The starting design is a helical minibinder of 76 residues that lays its first three helices and their connecting loops against a coagulation factor 5/8 type-like protein from Paenibacillus, possibly a single domain of it. All structures and outcomes described here are model predictions, and none is an experimental result.

Target sequence: MALNHEFFFLPNDLHPSNRIEWYYHNRNTWKHKVELSDDIVTYIIDFLNWVPTYNPETKVEGFGLNYYGITFINNEGSKKLLNVLNSWSSLIHEAPDIINFKGPTIWREEPDGDTYWEETRNKISKTKYLLEIQKLIDFAKQSSNNKGYIMHYGI

Starting binder sequence: SPSKELLSKFEILAKATRLEDFPLKEFAQRFLRFLNRNKSDSPAFKKAFRLAKKMLKDSDISTQEAIAKIEDILNQ

The two are predicted to dock like this:
Amino acid sequence: MALNHEFFFLPNDLHPSNRIEWYYHNRNTWKHKVELSDDIVTYIIDFLNWVPTYNPETKVEGFGLNYYGITFINNEGSKKLLNVLNSWSSLIHEAPDIINFKGPTIWREEPDGDTYWEETRNKISKTKYLLEIQKLIDFAKQSSNNKGYIMHYGI
Amino acid sequence: SPSKELLSKFEILAKATRLEDFPLKEFAQRFLRFLNRNKSDSPAFKKAFRLAKKMLKDSDISTQEAIAKIEDILNQ
Repeated sequence: MALNHEFFFLPNDLHPSNRIEWYYHNRNTWKHKVELSDDIVTYIIDFLNWVPTYNPETKVEGFGLNYYGITFINNEGSKKLLNVLNSWSSLIHEAPDIINFKGPTIWREEPDGDTYWEETRNKISKTKYLLEIQKLIDFAKQSSNNKGYIMHYGI
Repeated sequence: SPSKELLSKFEILAKATRLEDFPLKEFAQRFLRFLNRNKSDSPAFKKAFRLAKKMLKDSDISTQEAIAKIEDILNQ
């Protein structure tokens, strides 16, 4: 069961006054949207901390994605985002056709009440993964050319 | 305090999903991932996990009711 980070490419003149409400009403119909599984984003989240970003809820300039809530990436941040994503795509090209990543540790409860943390594995198609990342690269290219900005909605 | 910090992090997730019609099962999946990332052995944390599993399986509460219950659990 996948949870997705959602990335929206928005025109520069679109500034919703209630961004969470805009997200709720538009997330299923907005044409320029990329979804990346959290399982995928987690592997690069530390590299994304190199990208200048803006938290519109706290009005704080910072770095990286807000794991929960909203992050804005403007043209300046998107130049760095583009470089980071291109480097990561190049790295992933070296992978086998099926990538076996460490997955999340998940909590389990047995019928007798025993609990424990189970380690998991993520097996991911390289080709599918690269195609999904390319969609975000395309957003970063457009934003780096000041044709819009990226709104990220975390999980 | 660890429970104040955890509640503060949860409020960010809750704000994003507090809208009237947010689907409960989608909220429950996000909350379960939140719990897996913020691991604890506390009784409050275990109560929260059990609530999350119930919401995924068979529950008739709203997302807003679930958020309120979680806030109560985490505020202990």

The binder's first helix and the loop after it rest against the target's Ile20, Tyr24, Tyr68 and Tyr153. In the second helix, binder Glu26 pairs with target Arg27, and binder Arg33 with target Asp38 and Asp39. The third helix lies across the target's Trp107 and Trp117. Each candidate alters the binder and is compared with the working design, the best one so far.

The first candidate combines Phe22 to Tyr, Leu35 to Arg and Lys53 to Phe. Loop residue Phe22 rests on target Tyr24, while Leu35 in the second helix and Lys53 in the third only graze target Trp117 and Trp107, respectively. With these replacements, binding is expected to fall sharply. No reliable pose emerges, so there are no new contacts to show which is responsible.

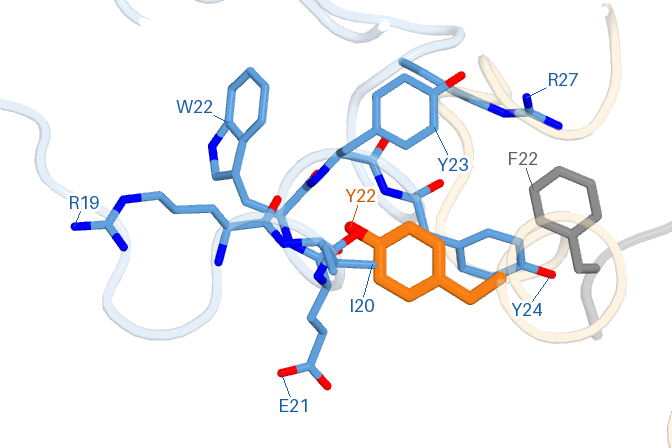
Phe22 to Tyr, laid onto the earlier design's pose near target Tyr23, Tyr24 and Arg27, with the old side chain gray, the new one orange and target residues blue. These views use one predicted model apiece and draw its polar contacts as dashes; only those that persist from model to model count as bonds in the text.

Next come Lys15 to His and Phe34 to Met. Lys15, in the first helix, touches target Ile20 and forms a salt bridge with target Glu57; Phe34, in the second, leans on target Tyr68. In summary, the predicted change is neutral, and the starting design stays. His15 keeps Ile20 and hydrogen bonds to Glu57, and Met34 still meets Tyr68, although binder Leu13 loses that ring. Each new side chain plausibly does much of its predecessor's job.

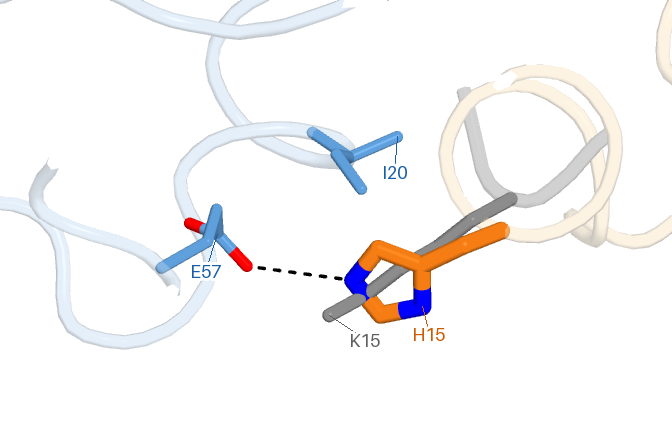
Lys15 to His, with target Ile20 and Glu57.

Another candidate carries Thr17 to Trp, Pro23 to Gly and Phe49 to Ala. Thr17 and Pro23 just brush target Tyr153 and Arg27, respectively, whereas Phe49 in the third helix lies against target Trp107 and Trp117. Put simply, this binder is predicted to hold far less tightly. Its placement is uncertain. Alanine would strip nonpolar surface from the tryptophans, but added bulk at 17 or a looser loop at 23 could matter as well.

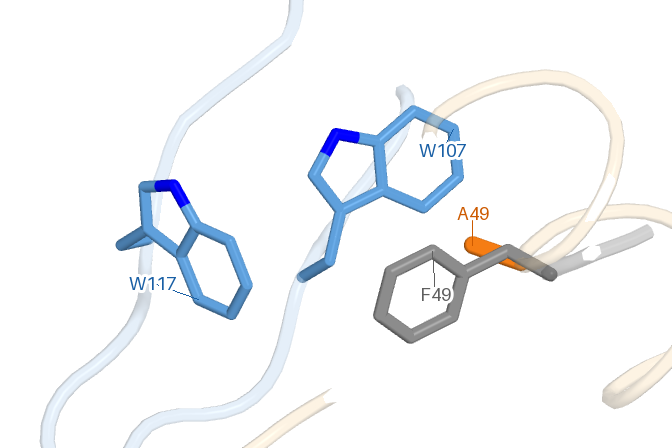
Phe49 to Ala, with target Trp107 and Trp117.

Leu13 to Phe and Phe34 to Tyr alter residues of the first and second helices that both contact target Tyr68. The prediction is an improvement, and this becomes the working design. Both new rings meet Tyr68. Binder Thr17 gains a backbone hydrogen bond to target Tyr24 and binder Arg18 settles against target Ile20 and Tyr24, while binder Ile12 and Lys15 lose their contacts. Aromatic neighbors may suit Tyr68, though neither replacement can be credited alone.

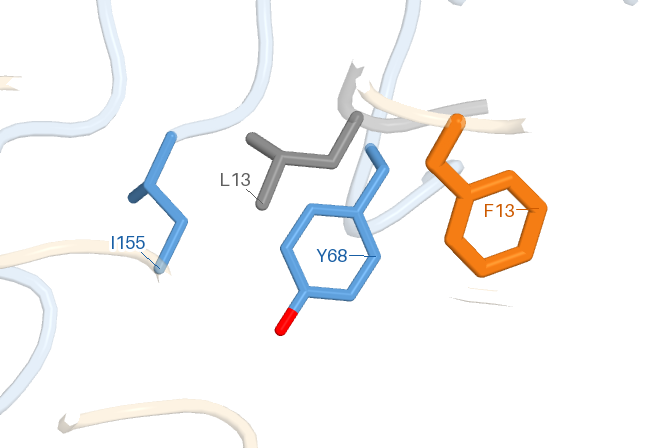
Leu13 to Phe, with target Tyr68 and Ile155.

Lys46 to Gly changes a third-helix residue that lies along target Trp107. For the complex, this is predicted to be a strongly affinity-reducing replacement, and it is set aside. The binder has no dependable pose. Glycine probably costs twice, removing the hydrocarbon stretch of lysine that covers the indole ring and making the helix less stable.

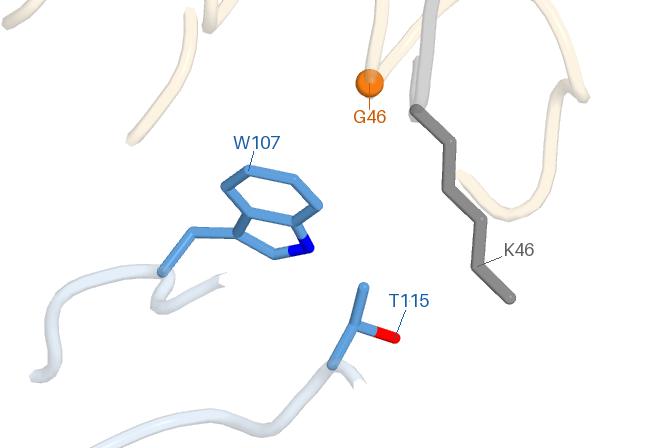
Lys46 to Gly, with target Trp107 and Thr115.

Phe22 to His comes together with Tyr34 to Val, at positions that rest on target Tyr24 and Tyr68, respectively. Computed against the working design, the outcome is strongly negative for binding. The pose is too uncertain to read, but both replacements reduce the nonpolar surface offered to a target tyrosine.

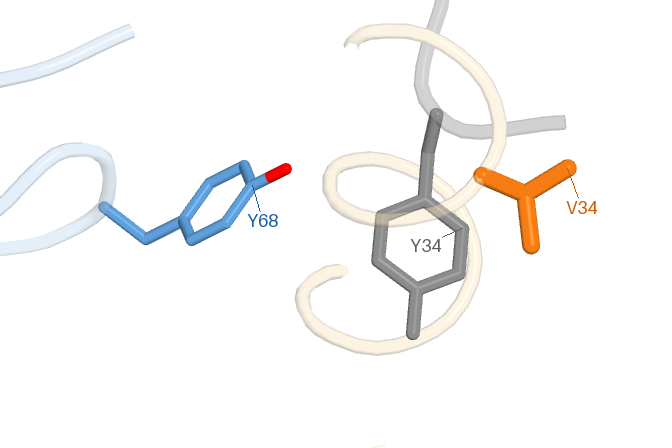
Tyr34 to Val, with target Tyr68.

Tyr34 to Val is then made alone, at the same contact with target Tyr68. Binding is expected to decrease, so Tyr34 stays. Valine hardly reaches the ring, and binder Thr17 and Lys53 lose hydrogen bonds to target Tyr24 and Trp107. A short, branched side chain seems to fit poorly where Phe, Tyr and Met have all made contact. The milder loss here suggests that His22 adds to the previous candidate's decline.

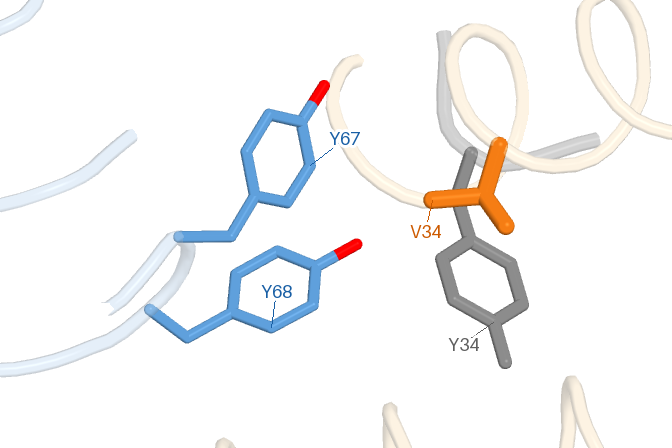
Tyr34 to Val, with target Tyr67 and Tyr68.

Phe49 to Met exchanges the ring lying against target Trp107 and Trp117 for a flexible chain. The predicted result is an improvement, and Met49 is carried forward. It touches Trp107, while binder Asn36 and Phe45 gain contact with Trp117 and binder Lys46 with target Thr115. Hydrogen bonds from binder Asn36 to target Trp107 and from binder Arg37 to target Tyr67 are lost. Methionine may keep enough nonpolar bulk while letting its neighbors settle around the tryptophans.

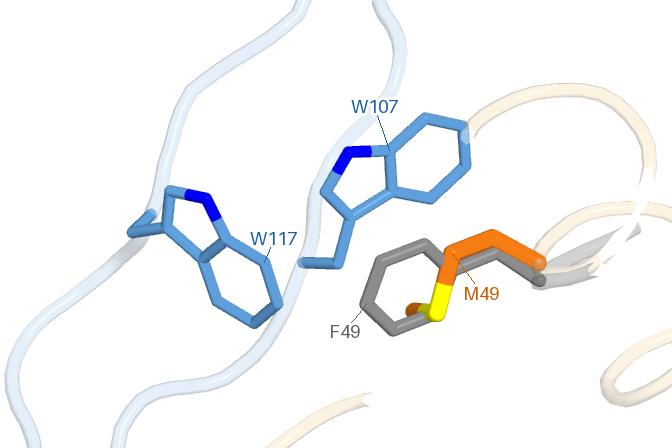
Phe49 to Met, with target Trp107 and Trp117.

Asp21 to Phe, in the first loop, and Leu32 to Lys, in the second helix, involve residues with no steady target contact in the working design. This binder is predicted to hold less tightly, and the pair is dropped. Phe21 reaches target Tyr24 and Lys32 stays clear of the target, but binder Lys39, Lys46 and Arg50 lose contacts with target Thr105, Thr115 and Trp107, respectively. Losing the leucine may disturb the binder's own packing, though the contacts do not establish this.

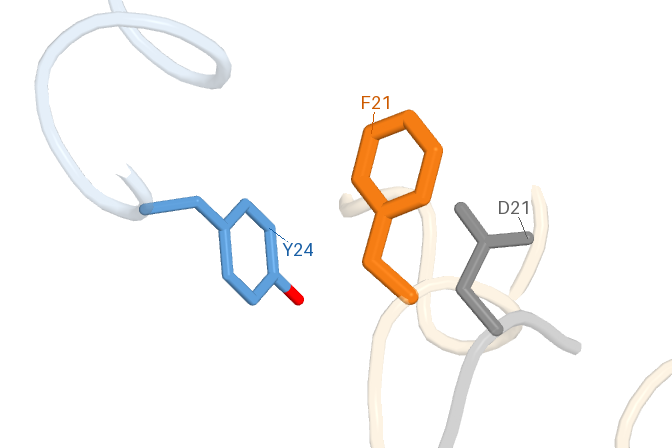
Asp21 to Phe, with target Tyr24.

The next candidate joins Arg18 to Lys, Arg30 to Lys and Lys39 to Glu. Loop residue Arg18 touches target Ile20 and pairs with target Glu21. Arg30, in the second helix, meets target Leu3 and hydrogen bonds to the backbone of target Ile155. Loop residue Lys39 bonds to target Thr105 and rests on target Trp117. The prediction is a large regression from the working design. The pose shifts, Lys18 loses steady contact, Lys30 lacks the backbone bond, and binder Phe13 leaves target Tyr68. Glu39 keeps both partners despite its reversed charge. Arginine's broad hydrogen-bonding head may be what is missed, but the effects cannot be separated.

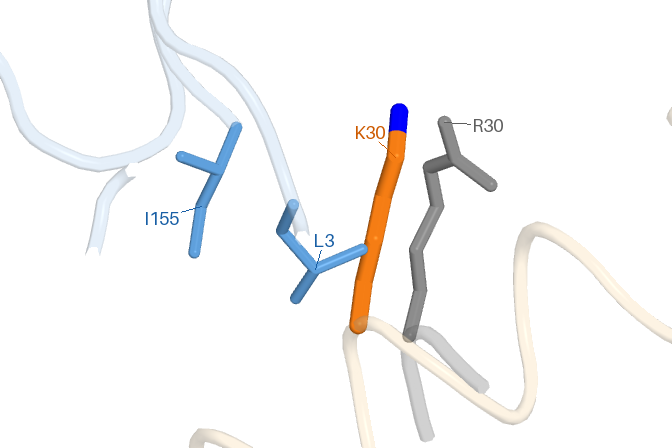
Arg30 to Lys, with target Leu3 and Ile155.

Tyr34 to Phe, Lys39 to Arg and Lys53 to Gln follow. Tyr34 by now only skims target Tyr68, Lys39 holds target Thr105 and Trp117, and Lys53 lies on target Trp107 and bonds to its backbone. Together they are predicted to enhance affinity, and all three enter the working design. The new residues repeat the old contacts. The gains lie elsewhere, with binder Ala16 meeting target Tyr68 and binder Thr17 hydrogen bonding to target Tyr153 and Ile155, which suggests a small reseating that no single replacement explains.

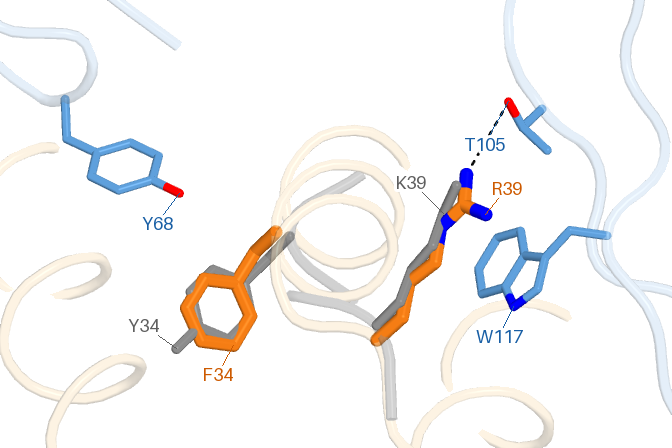
Lys39 to Arg and Tyr34 to Phe, with target Tyr68, Thr105 and Trp117.

Thr17 to Lys, Gln29 to Leu and Phe45 to Tyr touch one helix each. Thr17 hydrogen bonds to target Tyr24, Tyr153 and Ile155; Gln29 bonds to the backbone of target Met1 and touches target Leu3; Phe45 rests on target Trp117. The computed outcome is negative for binding, and none is kept. Lys17 gains a salt bridge to target Glu6 and bonds to target Tyr23 and Gly154, Leu29 merely touches Met1, and Tyr45 stays on Trp117. However, binder Asp21, Phe22 and Glu26 lose contacts with target Tyr24, Tyr23 and Arg27, respectively. The long lysine may win its partners at the neighboring loop's expense.

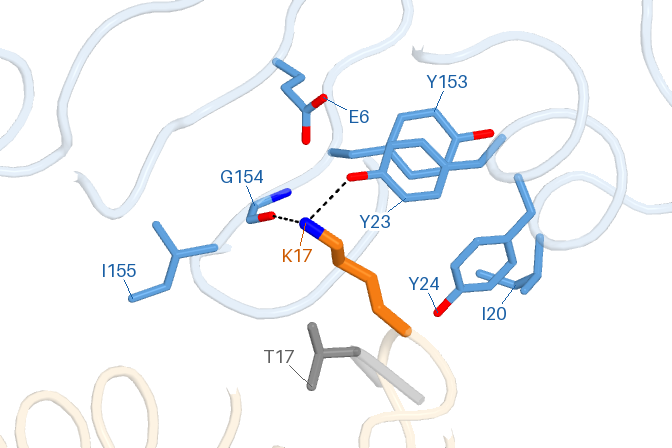
Thr17 to Lys, with target Glu6, Tyr23, Tyr24, Gly154 and Ile155.

Arg37 to Lys alters a second-helix residue lying against target Tyr67. Binding is expected to stay level, and Arg37 remains. Lysine makes the same contact, while binder Thr17 gains contact with target Tyr153 and binder Arg30 loses its bonds to the backbone of target Gly154 and Ile155. Either long side chain appears able to cover Tyr67.

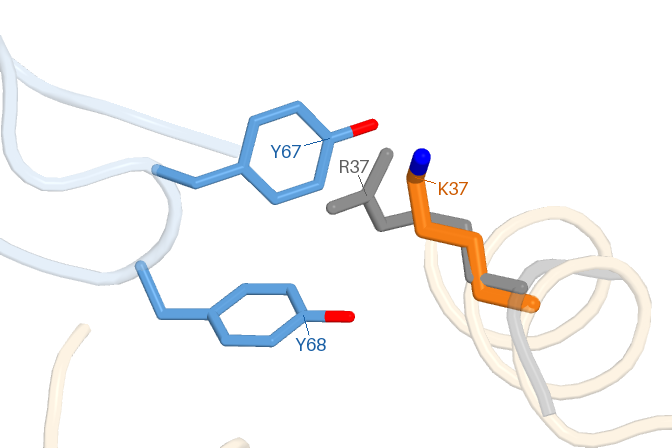
Arg37 to Lys, with target Tyr67 and Tyr68.

Asp21 to Phe returns, now with Arg39 to Lys and Ile70 to Val. Asp21 at this stage touches target Tyr24, Arg39 holds target Thr105 and Trp117, and Ile70 in the fourth helix has no steady target contact. The predicted verdict is an improvement, and all three are adopted. Phe21 spans target Ile20 and Tyr24 and makes a backbone hydrogen bond to the latter. Lys39 keeps the same partners and Val70 stays off the interface. The ring on this nonpolar patch is a plausible source of the gain, but it is not isolated, and it fared differently beside Lys32 in an earlier design.

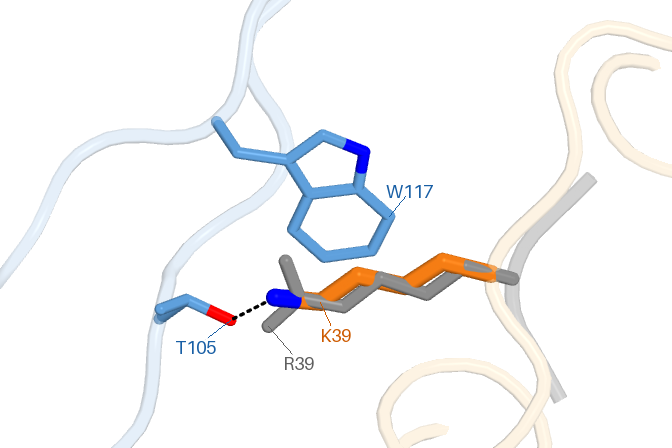
Arg39 to Lys, with target Thr105 and Trp117.

Phe22 to Gln, Glu26 to Pro and Phe45 to Met are tried together. Phe22 nestles among target Tyr23, Tyr24 and Tyr153, Glu26 in the second helix pairs with target Arg27, and Phe45 rests on target Trp117. The binder is predicted to grip much less tightly, and the working design stands. Gln22 scarcely meets Tyr24, Pro26 has no steady partner, and binder Thr17 and Phe21 also lose contacts, whereas Met45 retains Trp117. The loss of the ring and salt bridge is the likelier cause.

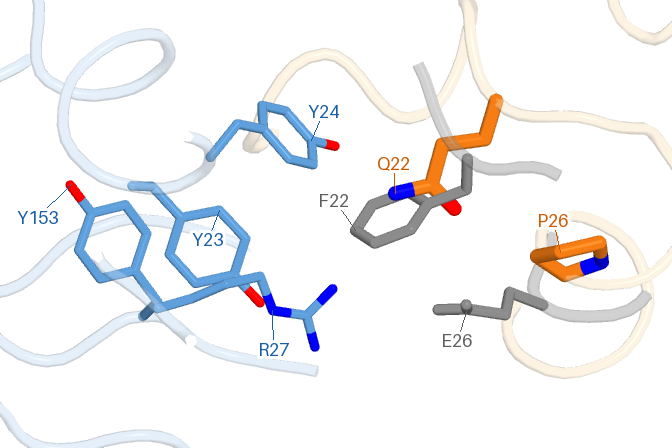
Phe22 to Gln and Glu26 to Pro, with target Tyr23, Tyr24, Arg27 and Tyr153.

Arg37 to Lys is made again in the updated design, where the arginine still lies against target Tyr67. The prediction shows no real change, and the arginine is retained. Lysine preserves the contact, again suggesting that the hydrocarbon stem matters more here than the head group.

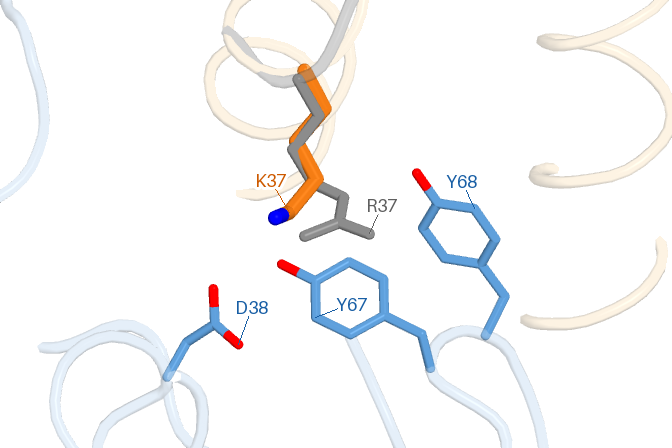
Arg37 to Lys, with target Asp38, Tyr67 and Tyr68.

The best design overall is the one formed by Asp21 to Phe, Arg39 to Lys and Ile70 to Val. It differs from the start at Phe13, Phe21, Met49, Gln53 and Val70, since positions 34 and 39 have returned to their original residues. It is predicted to bind far better than the start, with a confidently modelled interface.

Final binder sequence: SPSKELLSKFEIFAKATRLEFFPLKEFAQRFLRFLNRNKSDSPAFKKAMRLAQKMLKDSDISTQEAIAKVEDILNQ

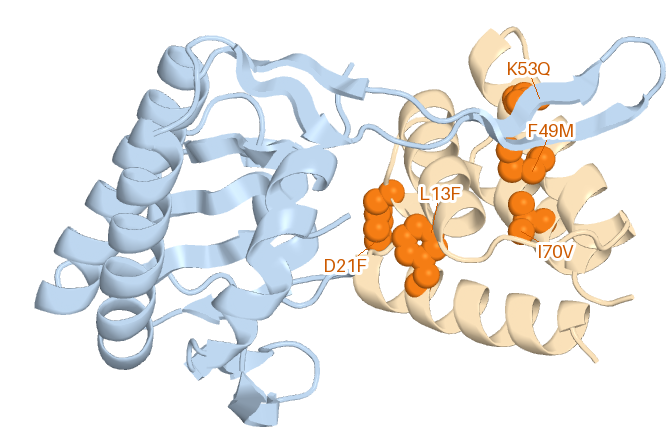
The whole final complex, with the target pale blue, the binder pale orange and side chains that differ from the start as orange spheres.

The predictions favor a binder that covers this target's aromatic residues with sizeable nonpolar side chains. Binder Phe21 and Phe22 serve the patch formed by target Ile20, Tyr23, Tyr24 and Tyr153, and binder Phe13 serves target Tyr68, with a large residue nearby at 34. Target Trp107 and Trp117 are well served by binder Phe45, Met49 and the long stem of Lys46, with Gln53 alongside. Polar anchors surround these patches: binder Thr17 and Arg30 bond to the target's C-terminal backbone, binder Glu26 pairs with target Arg27, and binder Arg33 with target Asp38 and Asp39. Either Lys or Arg appears to suit binder positions 37 and 39.

The predictions argue most directly against glycine at binder position 46 and valine at 34. They also counsel caution in replacing binder Phe22, Thr17, Glu26, Leu32 or the arginines at 18 and 30, or in trimming position 49 to alanine, although that evidence comes only from combined replacements.